Mutating a nanobody against a Syntrophotalea carbinolica acyltransferase

The target is an acyltransferase of the left-handed parallel beta-helix (hexapeptide repeat) family from Syntrophotalea carbinolica.

Target sequence: MIFIHKLYTLLRNKVSKTSLKNLIKCGVGTQIHFSTKISYKKKVSIGDYVYIGPKCNFIGRGGLLIGDHVIIAPETTILTSLHRYREADMVPYDNVELLKPVVIEKCVWIGIRAIIMPGVTIGEGSIVGAGAVVTKSCPPGSILGGNPAHIIGSRDMEDYRKCIKKNMYYFMNKQIHNVEKVEVCQID

Starting nanobody, numbered sequentially along the chain: QVQLVESGGGLVQAGGSLRLSCVVSGSISSTNRLGWYRQAPGKQRELVAAIYGNGAAFYVDSVKGRFTISKDNAKKTVYLQMNSLKPEDTADYFCNLSNVLRSSDDVWGQGTQVTVSS

This is the structural model for those sequences.
Amino acid sequence: MIFIHKLYTLLRNKVSKTSLKNLIKCGVGTQIHFSTKISYKKKVSIGDYVYIGPKCNFIGRGGLLIGDHVIIAPETTILTSLHRYREADMVPYDNVELLKPVVIEKCVWIGIRAIIMPGVTIGEGSIVGAGAVVTKSCPPGSILGGNPAHIIGSRDMEDYRKCIKKNMYYFMNKQIHNVEKVEVCQID
Amino acid sequence: QVQLVESGGGLVQAGGSLRLSCVVSGSISSTNRLGWYRQAPGKQRELVAAIYGNGAAFYVDSVKGRFTISKDNAKKTVYLQMNSLKPEDTADYFCNLSNVLRSSDDVWGQGTQVTVSS
Repeated sequence: MIFIHKLYTLLRNKVSKTSLKNLIKCGVGTQIHFSTKISYKKKVSIGDYVYIGPKCNFIGRGGLLIGDHVIIAPETTILTSLHRYREADMVPYDNVELLKPVVIEKCVWIGIRAIIMPGVTIGEGSIVGAGAVVTKSCPPGSILGGNPAHIIGSRDMEDYRKCIKKNMYYFMNKQIHNVEKVEVCQID
Repeated sequence: QVQLVESGGGLVQAGGSLRLSCVVSGSISSTNRLGWYRQAPGKQRELVAAIYGNGAAFYVDSVKGRFTISKDNAKKTVYLQMNSLKPEDTADYFCNLSNVLRSSDDVWGQGTQVTVSS
């Protein structure tokens, strides 16, 4: 039973890696859970040391760029196009598809079950809270929450830049230097 | 490889205008972002405005409606038009080039001082 399960996993990983070759780019050290769906891969570029969790759905019809060191938690949806409904020739929308590319800049962390709407740019180092529905672009270091999402805070960008200068990227260091998770109990 | 040279700073009365220029030497890719940052004495360097390869611009709330970032691709120059200047806008202004997708070092200019007298 265990060996059959391992064989199935190996075959599935091989198929998944072949499918990733249809991306514009899938960078060094990037890991994408096999349950995550990416459509229109010829319009999707994913950088180095990106982690994409399970059960995400990225619809790349309008174009999708994901920078280096991005971490995307499970069940995140990214949309890059919209049906035309304003001044449409048909209802509830017509046969025109509006292409509105999405850019996830480097070192962004997207929380579980977030939804990124067409045409959004998420500035570098930003954090998208769990369950957020992002309808508007944000500058670097933004912390977003809610539906519709709004800026609820900002990162200390000086600390962020110090980490960048020292190459202290979490997912890269986990892979290359075997940095282990440290668990700290905090009760407030 | 890529160098940034700012100009256009100076002393101006409150309510006045200045136009900063940043000349870029070297190659610029479509994934580069050009921006203006400022740093007042004793404060952290903060973003003021940025412009992307597709022409999209961002502004911090404190300068919206007063400042305009633009670029001239033929001259490889990025501008910051600063109108309705306030004493709070007094700072060193730095041009910045970053790659928004790639983990690489930013490029900074040497800065140009803007002083707004009350």

Every structure and binding outcome here was computed, not measured.

Variant 1. The binder received Arg33Asn, Phe58Leu, Asn99Ile and Ser104Asn. Arg33 had formed a salt bridge with target Glu124, and Asn99 a backbone hydrogen bond to target Lys106; the others had no stable contacts. Relative to the starting design, the predicted interaction was far weaker. No reliable pose emerged. Losing Arg33's charge was a plausible cause, though not separable from the other changes.

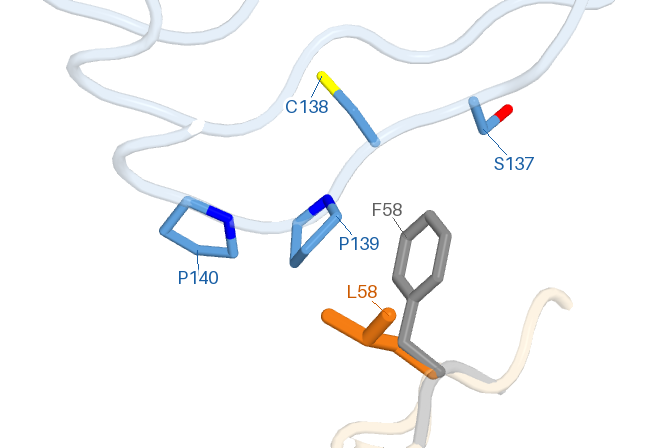
Phe58Leu, overlaid on the earlier pose, near target Ser137 to Pro140, with the old side chain gray, the new one orange and target residues blue. In every panel, a dashed line is a polar contact in that particular model; the discussion ignores those that don't recur across predictions.

Variant 2. Ala56Leu enlarged a CDR2 residue that had no consistent target contact. Against the incumbent, still the starting design, it was predicted to leave binding about unchanged. Leu56 only grazed target Thr121, perhaps burying too little surface to matter, while binder Ser98 gained a hydrogen bond to target Glu124. The mutation was not kept.

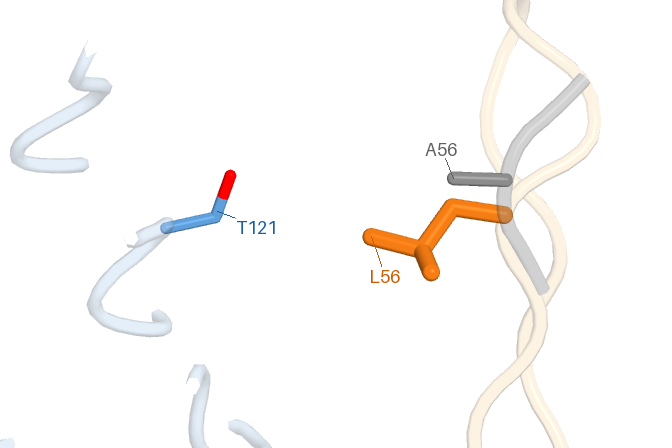
Ala56Leu beside target Thr121.

Variant 3. Thr31Asn, Leu34Met, Ala57Ile and Asp105Gly changed binder residues that all lacked lasting target contacts. So edited, the binder was expected to bind less strongly. Asn31 brushed target Leu65, and binder Leu47 settled against target Pro140. These contacts did not explain the decline.

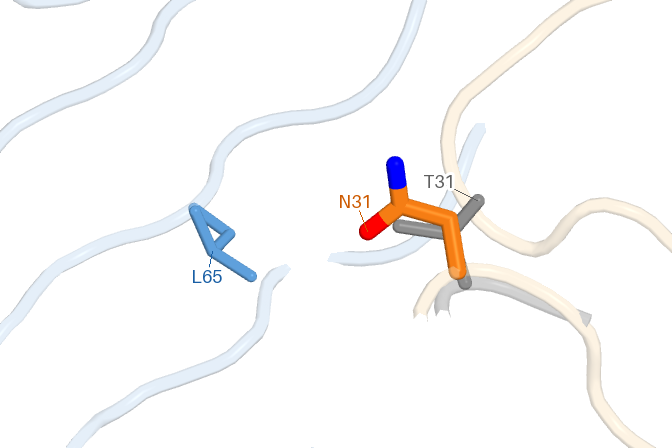
Thr31Asn beside target Leu65.

Variant 4. Leu101Asp and Arg102Ile altered the middle of CDR3. Leu101 had rested on target Leu65 and Gly67, its backbone bonded to that of Asp68. Arg102 had formed salt bridges with target Asp48 and Asp68, near the like-charged Lys25. The variant was predicted to bind far less avidly than the incumbent. Its placement was uncertain. Adding a negative charge and removing a positive one probably suited this acidic neighborhood badly.

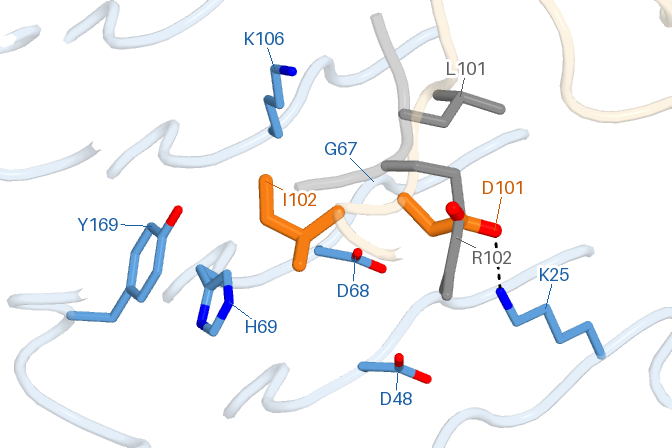
Leu101Asp and Arg102Ile with target Lys25, Asp48, Gly67 and Asp68.

Variant 5. Leu101Gln alone replaced the leucine lying on target Leu65 and Gly67. Relative to the incumbent, it weakened the modelled interaction. Gln101 kept the packing and backbone bond and added a hydrogen bond to target Ser45. Binder Tyr52 reached target Thr121, but binder Arg102 lost its salt bridge to Asp68. The new bond apparently could not repay that loss and the cost of a polar amide on a nonpolar patch.

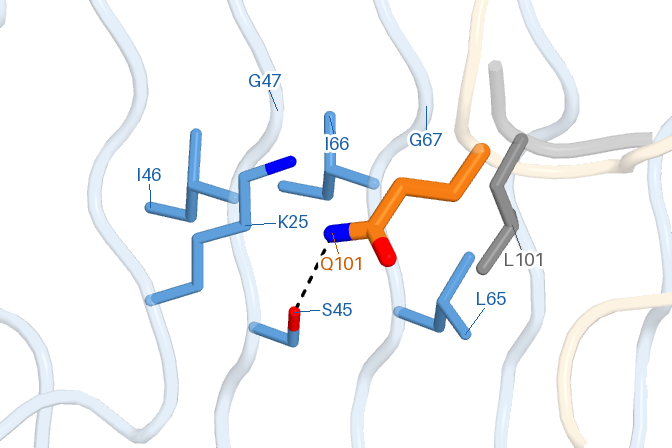
Leu101Gln with target Ser45, Leu65 and Gly67.

Variant 6. Thr31Asn in CDR1 came with Tyr52Asn in CDR2. Thr31 had no stable contact, and Tyr52 only skimmed target Glu105. The pair was predicted to make a better binder and became the incumbent. Neither asparagine added a contact, but binder Arg33 now leaned on target Pro140 and bridged to Glu105 as well as Glu124. Removing the bulky ring may have let Arg33 settle, although neither mutation was tested alone.

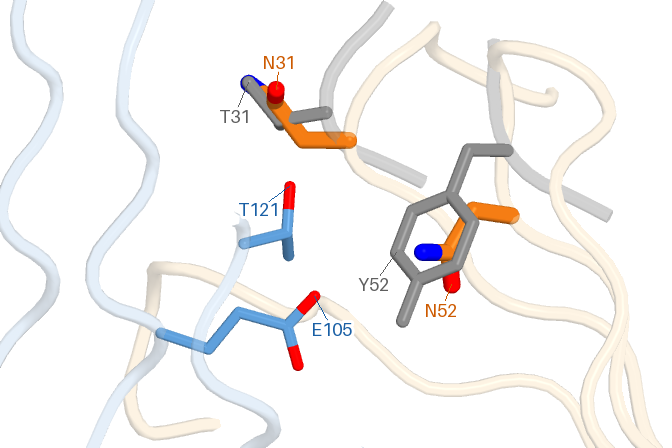
Tyr52Asn and Thr31Asn with target Glu105 and Thr121.

Variant 7. Arg33Ile, Asn52Phe, Val100Ala and Leu101Ile were combined. On the target, Arg33 had paired with Glu105 and Glu124, Asn52 had grazed Glu105, Val100 had packed against it, and Leu101 had covered Leu65 and Gly67. With these edits, the binder was expected to bind much less strongly. No dependable complex was modelled. Losing the salt bridges and trimming Val100 were both reasonable suspects.

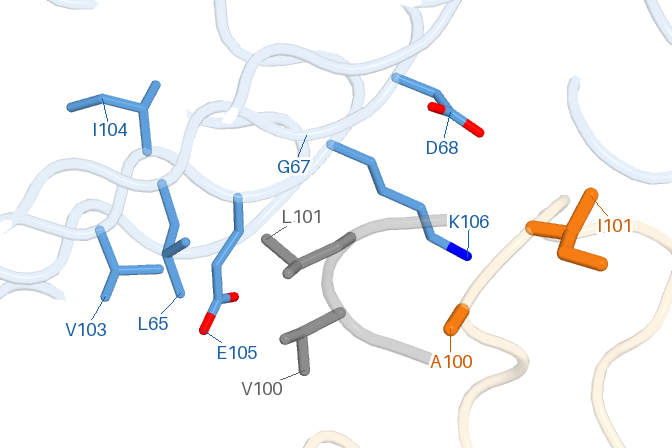
Leu101Ile and Val100Ala, overlaid on the earlier pose, with target Leu65, Gly67, Glu105 and Lys106.

Variant 8. The mutations were Asn52His, Phe58Val, Val100Arg and Arg102Gln. Asn52 and Val100 had touched target Glu105, Phe58 had lain on target Pro139, and Arg102 had bridged to target Asp48 and Asp68. Predicted binding was far less avid than the incumbent's. His52 made only glancing contacts, Val58 still met Pro139, and Arg100 gained a salt bridge to Glu105. However, Gln102 retained only a backbone bond to target Lys106, and binder Arg33 left Pro140. The new ion pair seemingly could not replace those lost.

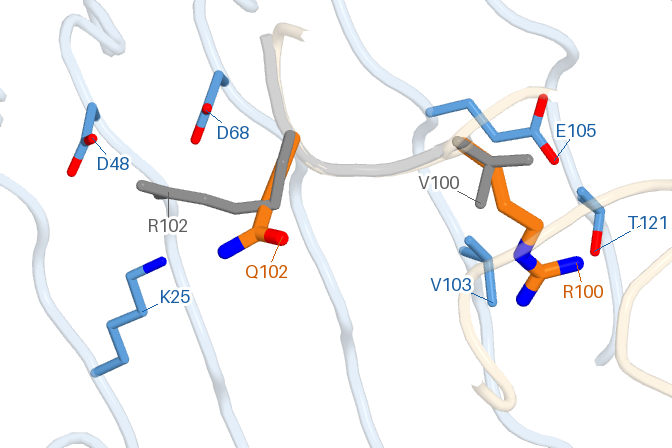
Arg102Gln and Val100Arg with target Asp48, Asp68 and Glu105.

Variant 9. Ser98Gly and Val100Leu both fell in CDR3. Ser98 had lightly touched target Glu124, while Val100 had packed on target Glu105 and paired its backbone with Lys106. Relative to the incumbent, the computed interaction was much weaker, with no trustworthy pose. Valine favors an extended backbone, so replacing it and adding a flexible glycine may have unsettled that pairing.

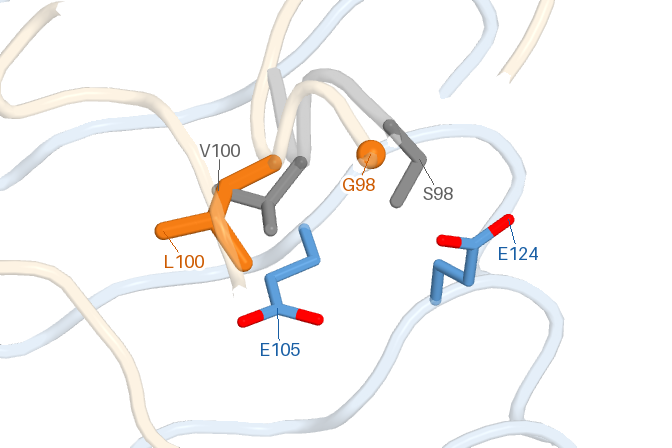
Val100Leu and Ser98Gly with target Glu105 and Glu124.

Variant 10. Arg33Ile, Asn52Phe, Ser98Asn and Arg102Lys went in together. The arginines had supplied salt bridges to target Glu105, Glu124, Asp48 and Asp68; Asn52 and Ser98 had made only marginal contacts. The result was predicted to be a far poorer binder than the incumbent. It could not be placed reliably. Lysine preserved the charge at 102, so suspicion fell more on the changes shared with variant 7, particularly Arg33Ile.

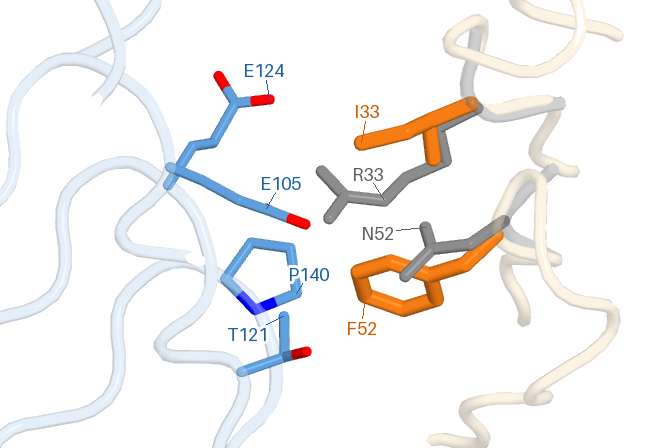
Arg33Ile and Asn52Phe, overlaid on the earlier pose, with target Glu105, Glu124 and Pro140.

Variant 11. Phe58Ser accompanied Ser103Leu. Phe58 had rested on target Pro139, and Ser103 had hydrogen-bonded to target Asp68 and His69 while nestling against Tyr169. Edited this way, the binder was expected to bind far less strongly. No convincing pose remained. Either losing the ring against proline or crowding the small serine's polar niche could have been responsible.

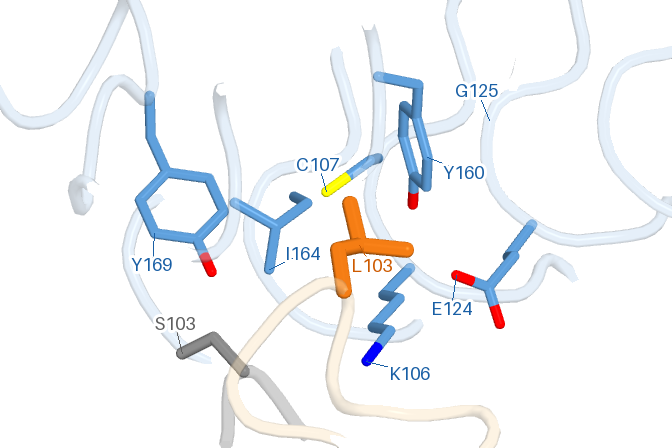
Ser103Leu, overlaid on the earlier pose, with target Lys106, Ile164 and Tyr169.

Variant 12. Leu101Tyr put an aromatic ring in place of the leucine on target Leu65 and Gly67. This variant was predicted to bind much less avidly than the incumbent. Tyr101 kept those contacts and the backbone bond to Asp68, and also reached target Val103. The contacts alone did not explain the drop; a large, flat side chain may simply have fitted poorly.

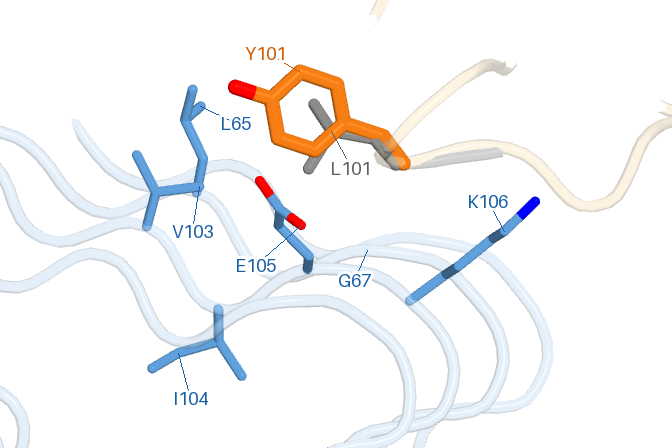
Leu101Tyr with target Leu65, Gly67 and Val103.

Variant 13. Arg33Tyr alone replaced the CDR1 residue that bridged target Glu105 and Glu124 and lay against Pro140. Relative to the incumbent, it made the predicted interaction far weaker. The model found no reliable pose. Tyrosine can stack on proline but cannot form salt bridges, so this was the clearest sign that position 33 needed its positive charge.

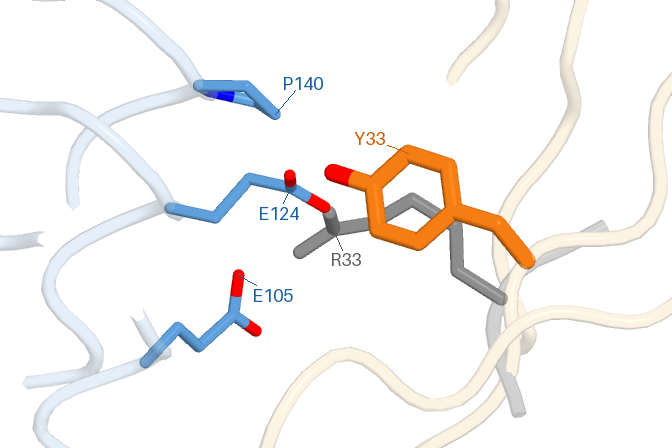
Arg33Tyr with target Glu105, Glu124 and Pro140.

Variant 14. Leu101Ser shortened the side chain covering target Leu65 and Gly67. Against the incumbent, it was predicted to leave a much poorer binder. Ser101 kept the backbone bond to target Asp68 but lost the packing, suggesting that backbone pairing needed nonpolar bulk alongside it.

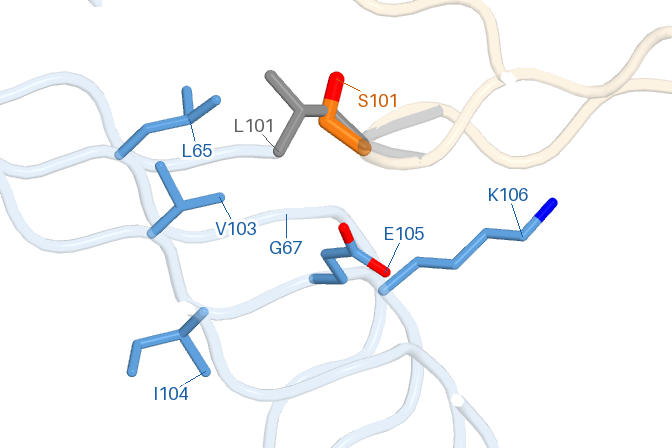
Leu101Ser with target Leu65 and Gly67.

Variant 15. Leu101His was paired with Asp106Phe. Leu101 had sat on target Leu65 and Gly67, and binder Asp106 had just reached target Lys106. With both changes, the binder was expected to bind far less strongly. Its position on the target was unresolved. A polar ring at 101 fitted the earlier pattern of poor replacements, though Phe106 may have contributed.

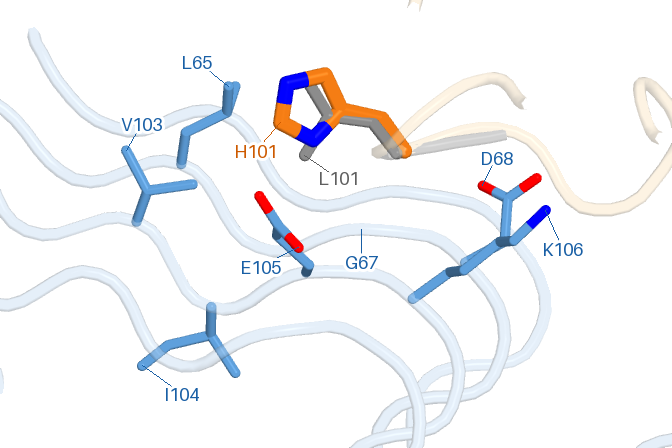
Leu101His with target Leu65, Gly67 and Asp68.

Variant 16. Ala56Leu was tried again, now alongside Asn31 and Asn52, with Ala56 still making no stable contact. The variant was predicted to bind more avidly and became the incumbent. Leu56 packed against target Thr121 and Ser137, and binder Asn52 gained a hydrogen bond to target Glu105, although binder Ser103 lost its bond to His69. The same mutation had been neutral in variant 2, so the smaller residue at 52 may have let the leucine reach the surface.

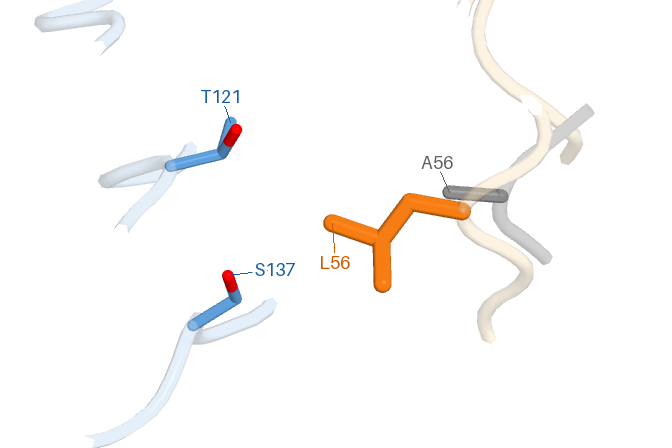
Ala56Leu with target Thr121 and Ser137.

Variant 17. Arg33Glu, Asn52Asp, Leu56Ile and Ser103Val were introduced together. On the target, Arg33 had bridged Glu105 and Glu124, Asn52 had bonded to Glu105, Leu56 had covered Thr121 and Ser137, and Ser103 had bonded to Asp68. Relative to the incumbent, the modelled interaction was far weaker, with no credible pose. Acidic side chains facing the target's glutamates probably caused repulsion, obscuring the effects of the other changes.

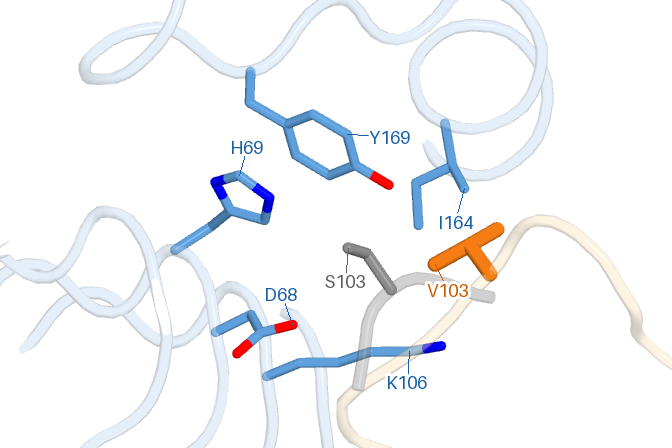
Ser103Val, overlaid on the earlier pose, with target Asp68, His69 and Tyr169.

Variant 18. Ala57Ile, Leu101Ile, Ser104Gly and Asp105Gly were combined. Leu101 had packed on target Leu65 and Gly67, Ser104 had grazed target Lys106, and the others had no lasting contacts. The set was predicted to make a better binder and became the incumbent. Ile101 preserved leucine's contacts, Gly104 made backbone hydrogen bonds to target Lys106 and Tyr169, Gly105 brushed target Ile164, and Ile57 stayed out of contact. Framework Arg45 gained a salt bridge to target Glu158.

In exchange, binder Phe58 lost contact with Pro140, Ser103 traded a hydrogen bond to Asp68 for packing, and binder Asp106 approached the like-charged Glu124. The glycines may have let CDR3 lie closer, but no single mutation could be credited.

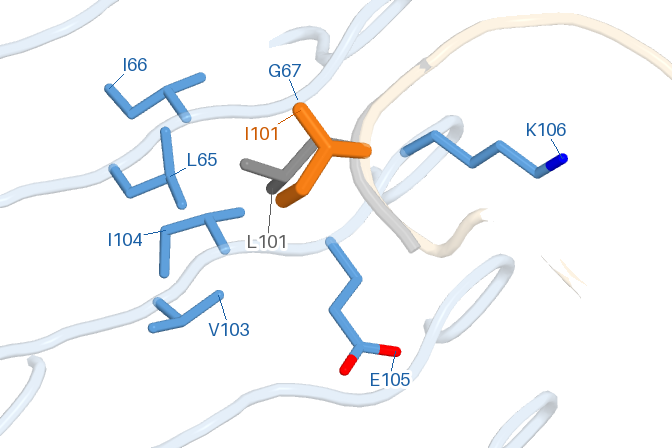
Leu101Ile with target Leu65, Gly67 and Val103.

The best design was variant 18, carrying Thr31Asn, Tyr52Asn, Ala56Leu, Ala57Ile, Leu101Ile, Ser104Gly and Asp105Gly. It had a confidently modelled interface and was predicted to bind far better than the start.

Final sequence: QVQLVESGGGLVQAGGSLRLSCVVSGSISSNNRLGWYRQAPGKQRELVAAINGNGLIFYVDSVKGRFTISKDNAKKTVYLQMNSLKPEDTADYFCNLSNVIRSGGDVWGQGTQVTVSS

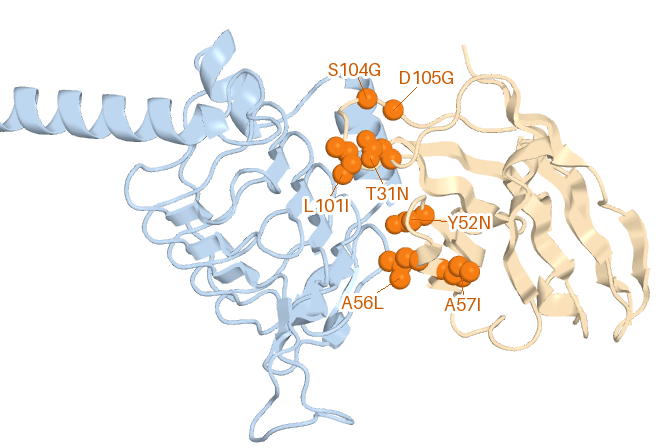
The final complex, with the target pale blue, the binder pale orange and side chains differing from the start as orange spheres.

Overall, the predictions favored positive charge against the target's acidic residues: binder Arg33 facing Glu105 and Glu124, and binder Arg102 facing Asp68. Every variant replacing either fared much worse, though only Arg33 was changed alone.

They also favored a CDR3 whose backbone, from 99 to 104, bonded to target Lys106 and Asp68. Position 101 needed a medium aliphatic side chain, leucine or isoleucine, over target Leu65 and Gly67; glutamine, serine and tyrosine each lowered predicted binding. Val100, a small Ser103 and glycines at 104 and 105 were supported only by combined mutations.

In CDR2, the favored arrangement was a small, neutral Asn52 by target Glu105, Leu56 on Thr121 and Ser137, and Phe58 along Ser137 to Pro139. The predictions argued against acids facing the target's carboxylates, rings or polar groups at 101, and giving up an established salt bridge for a new contact nearby.